# An antibody interface on elongation factor Tu

The surface this antibody Fv covers on elongation factor Tu from Paenibacillaceae consists mostly of strands and loops, with hydrophobic side chains lying among charged ones.

Target sequence, possibly a single domain: MFELEVKDVFKITGRGYVIAGEITESGAILRNGDTLVNKEDREQKIEVNSIEMLNYGSASRKLNHIGFLTDISDEAAKALVGKRLCKK

Starting antibody: VH: DVQLKQSGSSLVQPSQSLSVTCTVSGFSLTSYAIHWVRQSPGKGLEWLGVISRGGRTDYNAAFISRLSITKDNSKSQVFFKMNSLQARDTAIYYCARDGSPKSATLTMEYWGQGTSVTVSS VL: DIQVTQTPSSLSASLGGKVTITCKTSQDVLKYLAWYQHKPGKGPRLLIHYASTLQPGIPSRFSGSGSGRDYSFSISNLEPEDIATYYCLQYLNLATFGGGTKLEIK

Structure prediction before any mutation:
């Protein structure tokens, strides 16, 4: 099981959003093309278009932080902050 | 063989509208966003706006009141329209393909040949 | 809107020399900053994206660095074909070009 807690979202012009967060379960590997599910809204599926090890702005950034690009609306992205996304 | 081909140069009277068509090949408009950028003698390069692969648009705030970007995916065409042109709008207008959707960090790499627009009275 | 300040506006340098151009942004752009070369009669050419990633086919004498609000671009071993105007671009939220730097070889 893979699980990520969303810490922030960043709009990338023309592309949608980078979802940045902390890995809370690492039993599975996240890959490009995966689909994540919002634990609080099981019908909401989030496509992983591209995974990047983004600079989160801190020298203390740990191995448990990750970002990925997904093409979603402004409203959907804002609603993800604080949510947990998982892959079965 | 990614290509972006733009409609030709134009002479526009003050207060009239500019229309530029960008026809793309070697990729699908359902996969890539298209940006519009101009180069003017006074300001160099200016980003004007973008249409996403899903058809959503974002515009530079200075142009939002007079700029419209639309597209027809089946014709592989993006349409740029700017209203109320003045002398300061004399520039070369470019369409550009956004970076690959599989890269979180790439940006505009492929550009059209440019459309020279002169606004004169 | 994110403001971008590019300095200097012009440079004059000798062949084989090195130049450095800087861009400062009004807020952190998370390394979503690119560098373009623009020559008369041609479309802009992407040299560097994500602050420091060199595009395929671009010589290694071009380099970029920076984070946060402060970014730098350098050309070493200047060659005649490097005569151009150079621009940075922030592309985190909307997009904003710097004012440009016109490079001349004396």
């Amino acid at each position: 099981m893979f699980e990520l807690e969303v810490k922030d979202v960043f709009k990338i012009t023309g592309r949608g959003y980078v979802i940045a967060g902390e890995i809370t379960e690492s039993g599975a590997i996240l890959r490009n093309g995966d689909t994540l599910v919002n634990k609080e809204d099981r019908e909401q599926k989030i496509e992983v278009n591209s995974i990047e090890m983004l600079n989160y702005g801190s020298a203390s950034r740990k191995l448990n932080h990750i970002g990925f690009l997904t093409d979603i609306s402004d409203e959907a992205a804002k609603a993800l902050v604080g949510k947990r996304l998982c892959k079965k | 063989d990614v290509q972006l081909k733009q409609s030709g140069s134009s002479l526009v009277q003050p207060s009239q509208s500019l229309s530029v068509t960008c026809t793309v090949s070697g990729f699908s408009l359902t996969s890539y966003a298209i940006h519009w950028v101009r180069q003017s003698p006074g300001k160099g390069l200016e980003w004007l706006g973008v249409i996403s692969r899903g058809g959503r648009t974002d515009y530079n705030a200075a142009f939002i009141s007079r700029l419209s970007i639309t597209k027809d995916n089946s014709k592989s065409q993006v349409f740029f329209k700017m209203n109320s042109l003045q002398a300061r709008d004399t520039a070369i207008y470019y369409c550009a393909r956004d970076g690959s959707p599989k890269s979180a960090t790439l940006t505009m790499e492929y550009w059209g040949q440019g459309t020279s627009v002169t606004v004169s009275s | 809107d994110i403001q971008v300040t590019q300095t200097p506006s012009s440079l004059s340098a000798s062949l084989g020399g090195k130049v450095t151009i800087t861009c400062k942004t009004s807020q952190d752009v998370l390394k979503y900053l690119a560098w373009y070369q623009h020559k008369p009669g041609k479309g802009p050419r992407l040299l560097i994206h994500y602050a420091s990633t060199l595009q395929p086919g671009i010589p290694s004498r071009f380099s970029g660095s920076g984070s946060g609000r402060d970014y730098s671009f350098s050309i070493s071993n200047l060659e005649p074909e490097d005569i151009a105007t150079y621009y940075c671009l922030q592309y985190l939220n909307l997009a904003t070009f710097g004012g440009g730097t016109k490079l001349e070889i004396k």

All structures and binding effects here are predicted by computation, and none is measured. Numbering is sequential along each chain, and residues without a heavy-chain or light-chain label belong to the target. Each variant is built on and compared with the reference, the best design so far, initially the starting antibody.

## Around CDR-H2

Should I prioritize heavy-chain R53L with R56Q when choosing binders to make?

No, predicted binding falls sharply. Both arginines form salt bridges with target D71 in the reference, and the variant cannot be placed reliably on the target. Losing both positive charges beside that acid is the likely cause.

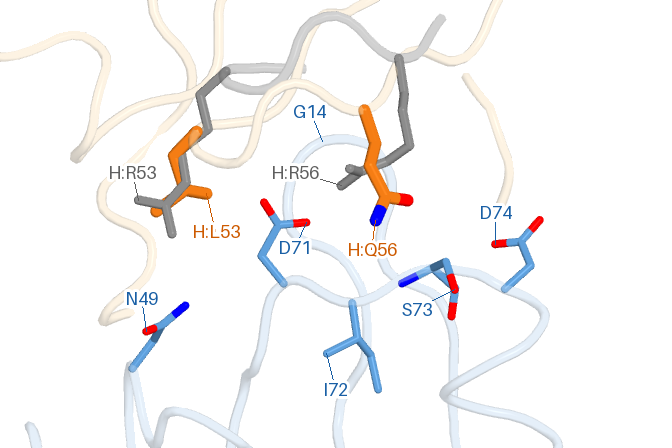
Heavy-chain R53L and R56Q near target D71 and S73, with old side chains gray, new ones orange and target residues blue. These views use one predicted model apiece and draw its polar contacts as dashes; the discussion ignores those that don't recur across predictions.

Does the heavy-chain S52G and S103G variant gain or lose affinity?

Neither, as modelled. Heavy-chain position 52 still grazes G14, and heavy-chain 103 keeps its hydrogen bond to R15, which uses the antibody's backbone and so needs no serine side chain.

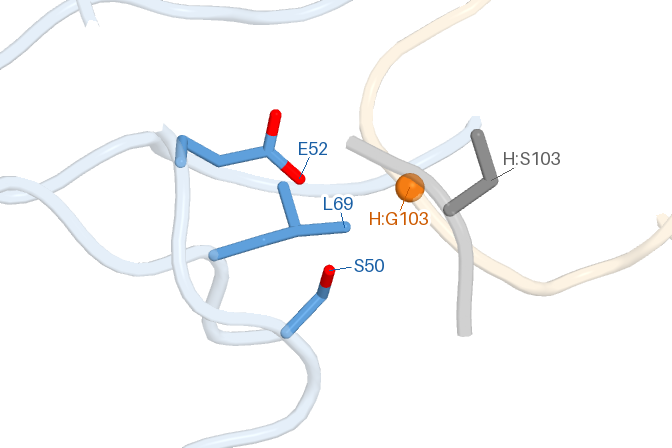
Heavy-chain S103G near target S50, E52 and L69.

Does heavy-chain D58E enhance affinity over the reference?

No, predicted affinity is comparable. The longer acid preserves the salt bridge with K11 and adds a hydrogen bond to the G14 backbone, without evident benefit.

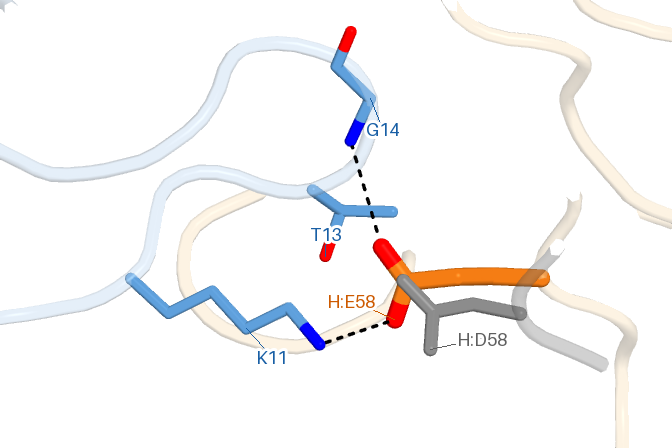
Heavy-chain D58E near target K11, T13 and G14.

## The target's F10 to R15 stretch

Would heavy-chain S100F tighten or loosen the grip on the target?

Neither, the prediction suggests. Where this CDR-H3 serine only brushes R15, phenylalanine rests against R15, S50 and L69. However, heavy-chain K102 and S103 lose their backbone hydrogen bonds to the target, perhaps cancelling the gain.

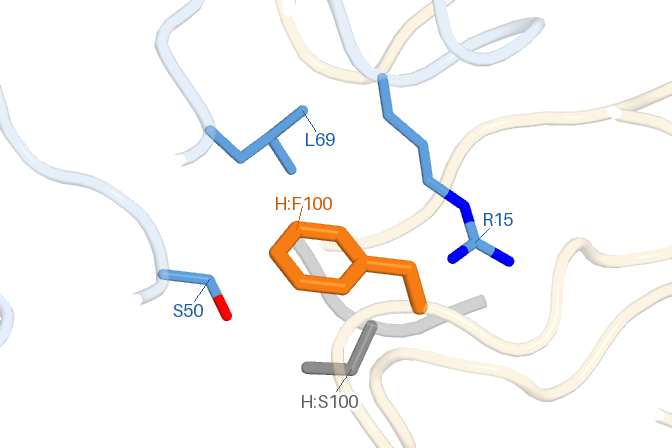
Heavy-chain S100F near target R15, S50 and L69.

Should I prioritize light-chain A95Q?

No, predicted binding falls. This CDR-L3 alanine lightly touches T13, and with glutamine no dependable binding arrangement emerges. There may be too little room for a longer, polar side chain.

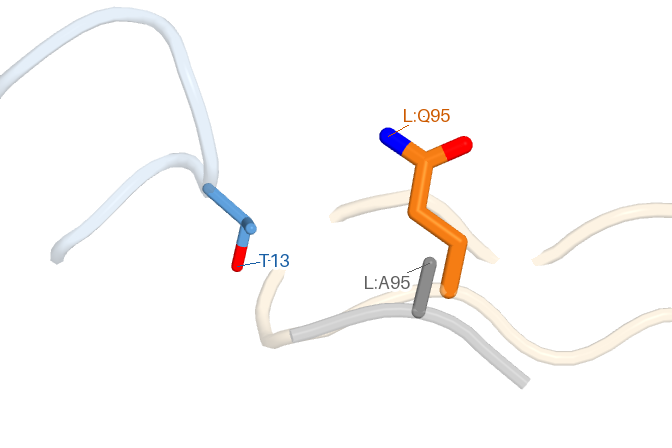
Light-chain A95Q near target T13.

Does light-chain Y91D with L92F gain or lose affinity?

It loses much of its predicted affinity. Both original residues skim I12 and T13, while the variant has no well-defined placement. A charge beside hydrophobic I12 or crowding by the new ring could be responsible.

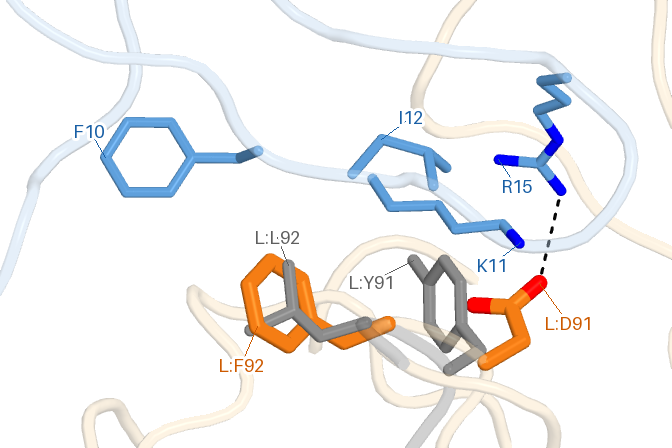
Light-chain Y91D and L92F near target F10, K11, I12 and R15.

Does heavy-chain A33D with D98N enhance affinity?

No, computed affinity is greatly diminished, and the complex becomes uncertain. In the reference, the alanine lies against G14 and the aspartate pairs with R15. The mutations put a charge into a probably snug site and remove the charge that the salt bridge needs, and either could hurt.

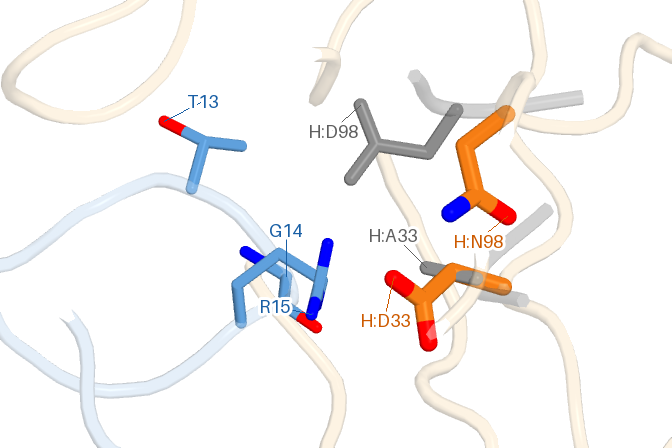
Heavy-chain A33D and D98N near target T13, G14 and R15.

Would heavy-chain T105R with light-chain L92I tighten or loosen the grip?

It tightens the modelled grip, and this variant becomes the reference. Arginine forms a salt bridge with E52, which threonine hardly reaches, and isoleucine turns a glancing contact with F10 into packing. Light-chain Y91 also gains backbone hydrogen bonds to T13. Both mutations look useful, but their contributions cannot be separated.

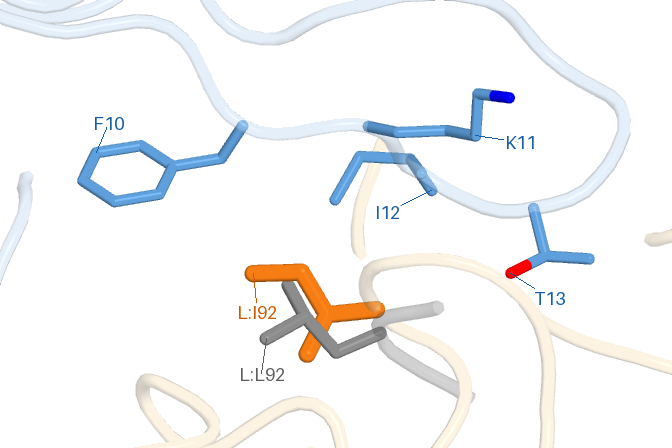
Light-chain L92I near target F10 through T13.

Should I prioritize light-chain L30N with Y32W?

There is no particular reason to, as predicted binding is unchanged. In CDR-L1, asparagine keeps leucine's contact with F10, while tryptophan extends tyrosine's packing from I12 to F10, V18 and L54. The contacts do not explain why this broader coverage brings nothing.

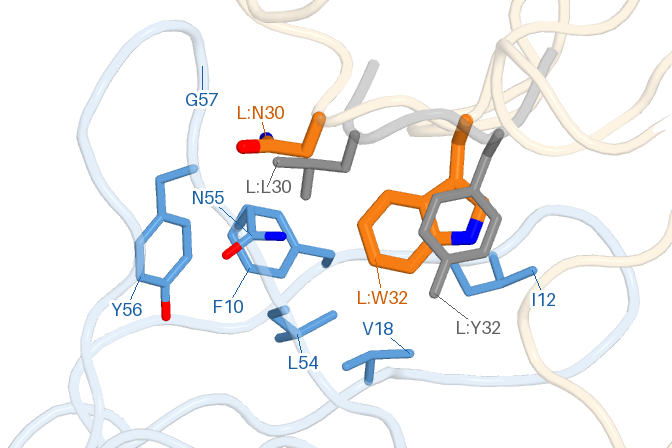
Light-chain L30N and Y32W near target F10, I12, V18 and L54.

## Around CDR-H3 and CDR-L3

Does heavy-chain S103I with L106F gain or lose affinity?

It is predicted to lose a great deal. Both original residues hydrogen-bond to R15 through their backbones, and the variant finds no convincing fit. The new side chains may disturb the loop shape that presents those bonds.

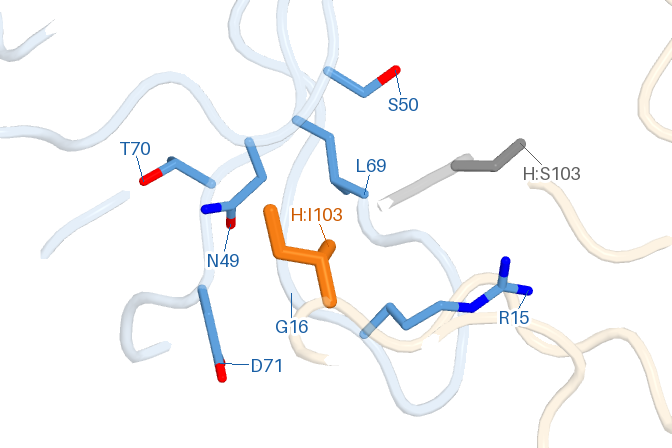
Heavy-chain S103I, laid onto the reference's pose, near target R15, S50 and L69.

Does light-chain L94I enhance affinity over the reference?

Yes, predicted affinity is enhanced, and the mutation is carried forward. This position gives up its own backbone hydrogen bond to T13, but light-chain N93 gains one, light-chain A95 settles against T13, and light-chain Y32 meets F10. Branching nearer the backbone may seat the neighbouring residues better.

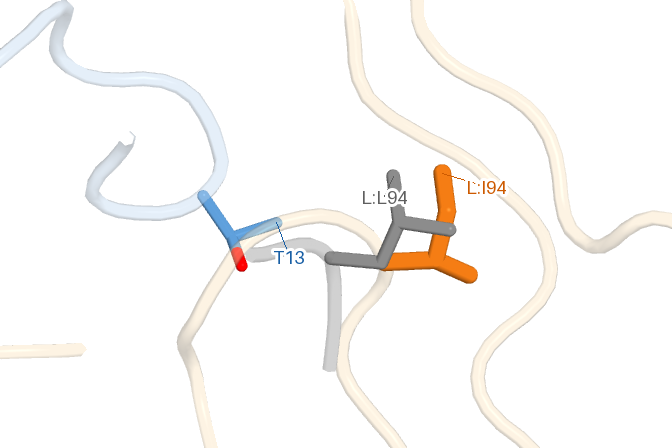
Light-chain L94I near target T13.

Would heavy-chain K102P tighten or loosen the grip?

Neither is expected. Proline keeps the backbone hydrogen bond to S50, suggesting that lysine's charge is dispensable. A new hydrogen bond from light-chain Y32 to E52 brings no clear advantage.

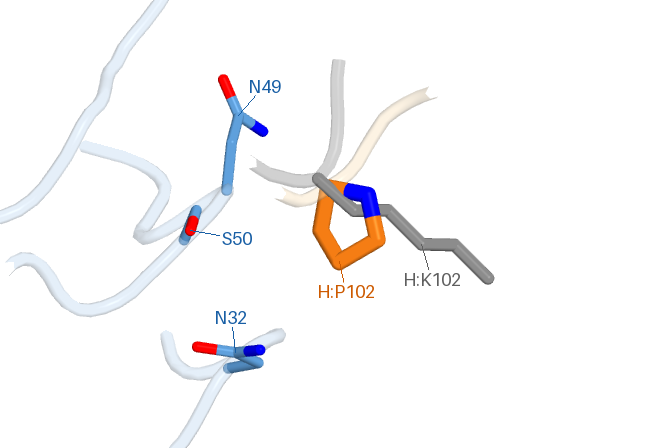
Heavy-chain K102P near target N49 and S50.

Should I prioritize heavy-chain K102N with S103Y?

Not especially, since computed binding stays about level. Asparagine loses the backbone bond to S50, while tyrosine retains the one to R15. Heavy-chain position 103 apparently can hold a large residue, so size alone would not explain trouble with isoleucine.

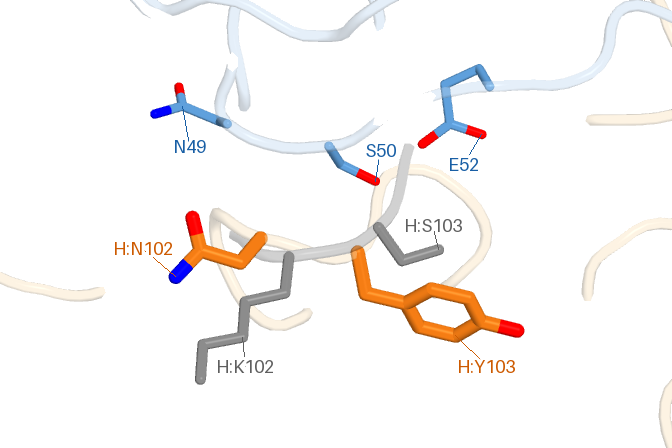
Heavy-chain K102N and S103Y near target N49, S50 and E52.

Does heavy-chain H35N with light-chain I92Q gain or lose affinity?

It loses predicted affinity. Histidine's packing against T13 and isoleucine's against F10 both disappear, along with light-chain Y91's bonds to T13 and light-chain Y32's contact with F10. Glutamine adds hydrogen bonds to the K11 and T13 backbones, seemingly too little compensation.

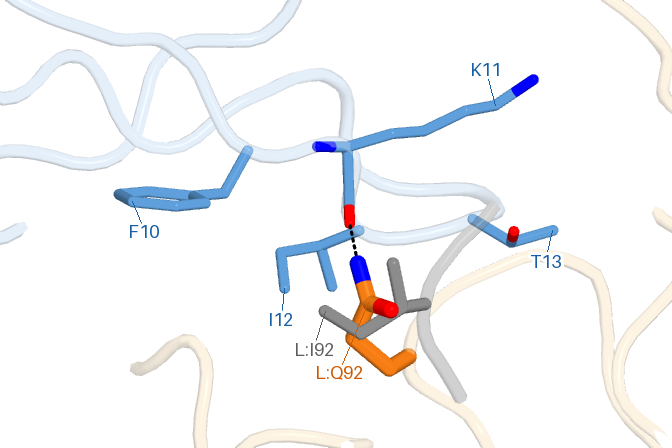
Light-chain I92Q near target F10 through T13.

Does heavy-chain S103I with T107E enhance affinity?

No, modelled affinity is sharply diminished. Isoleucine keeps the backbone bond to R15, and glutamate, like threonine, scarcely meets that arginine. Yet heavy-chain K102, A104 and L106 lose backbone bonds to S50, E52 and R15, respectively. Isoleucine now appears here in two large losses, so its branching may distort CDR-H3, though neither variant isolates it.

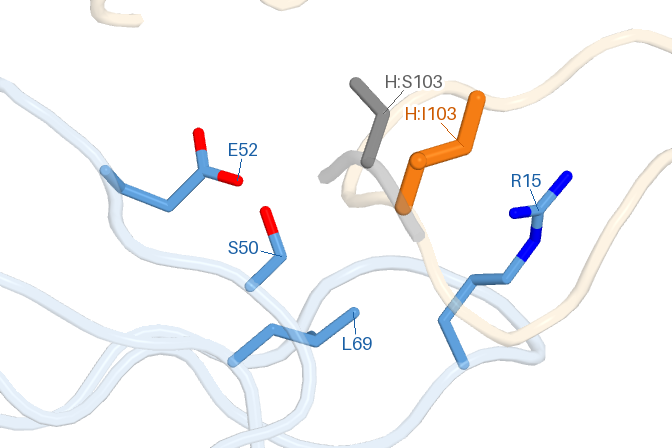
Heavy-chain S103I near target R15, S50, E52 and L69.

## The hydrophobic patch at F10

Would light-chain L30D with I92P tighten or loosen the grip?

It loosens the predicted grip. Both positions stop packing against F10, leaving aspartate only faint contacts with L54 through G57, and proline with K11 through T13. Lost cover over the aromatic ring is a plausible cause.

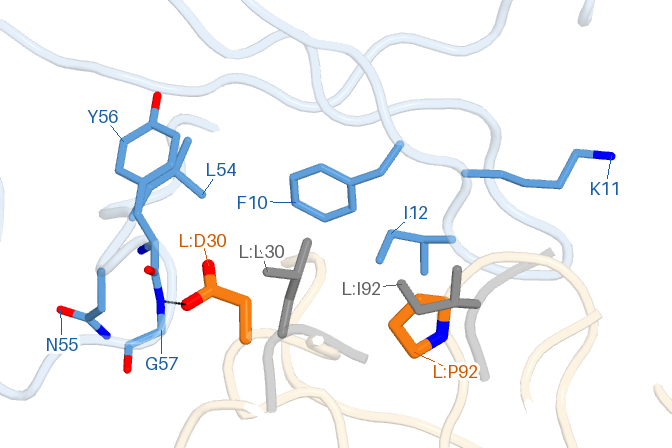
Light-chain L30D and I92P near target F10, I12 and Y56.

## The charges at D71 and R15

Should I prioritize heavy-chain R56A with T107V?

Nothing argues for it, as predicted binding is about the same. Alanine gives up the salt bridge with D71 and packing against S73, while valine, like threonine, just grazes R15. This tolerance hints that heavy-chain R53 matters more, or that one arginine beside D71 is enough.

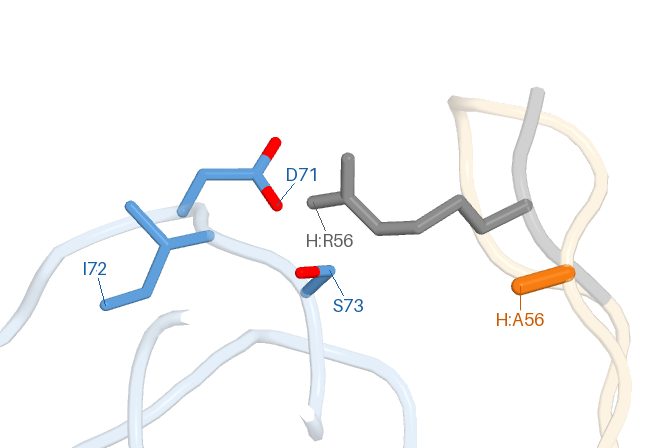
Heavy-chain R56A near target D71, I72 and S73.

Does heavy-chain L106D with T107N gain or lose affinity?

It gains predicted affinity and becomes the reference. Aspartate keeps leucine's backbone bond to R15 and adds a salt bridge, while asparagine stays in marginal contact. Heavy-chain A104 also gains a backbone bond to R15, and light-chain Y32 and N93 gain hydrogen bonds to E52 and K11, respectively. The added charge pair is a plausible explanation, although neither mutation is tested alone.

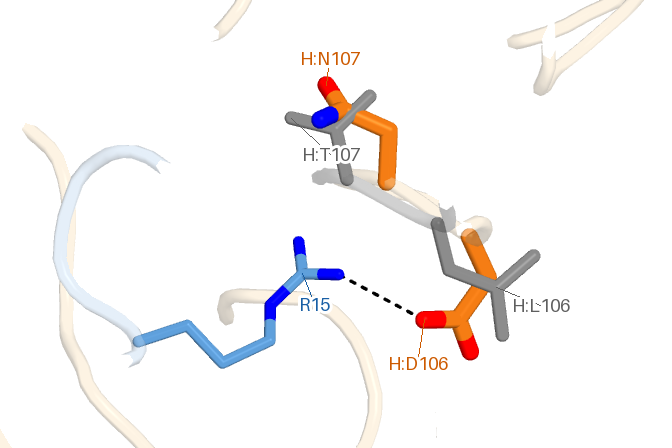
Heavy-chain L106D and T107N near target R15.

## The whole interface

The best design carries heavy-chain T105R, L106D and T107N with light-chain L92I and L94I. It is predicted to bind far better than the starting antibody, with a confidently modelled interface.

Its sequence: VH: DVQLKQSGSSLVQPSQSLSVTCTVSGFSLTSYAIHWVRQSPGKGLEWLGVISRGGRTDYNAAFISRLSITKDNSKSQVFFKMNSLQARDTAIYYCARDGSPKSARDNMEYWGQGTSVTVSS VL: DIQVTQTPSSLSASLGGKVTITCKTSQDVLKYLAWYQHKPGKGPRLLIHYASTLQPGIPSRFSGSGSGRDYSFSISNLEPEDIATYYCLQYINIATFGGGTKLEIK

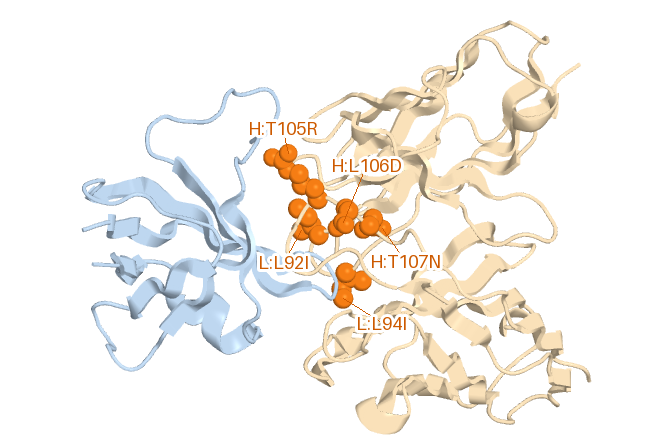
The final complex, with the target pale blue, the antibody pale orange and side chains that differ from the start as orange spheres.

The predictions favor a binder that surrounds the target's F10 to R15 stretch and matches the nearby charges. That means acids at heavy-chain 98 and 106 for R15, either acid at heavy-chain 58 for K11, arginine at heavy-chain 105 for E52, and arginine retained at heavy-chain 53 for D71.

For packing, they favor isoleucine at light-chain 92 against F10, an aromatic ring at light-chain 32 over I12, and isoleucine at light-chain 94 beside T13. Around T13 and G14, they support keeping heavy-chain H35 and the small alanines at heavy-chain 33 and light-chain 95.

Although much of the evidence comes from paired mutations, the predictions discourage removing both arginines beside D71, uncovering F10, placing acids at heavy-chain 33 or light-chain 91, and using glutamine at light-chain 95 or isoleucine at heavy-chain 103. Larger rings that merely add contact bring no predicted gain.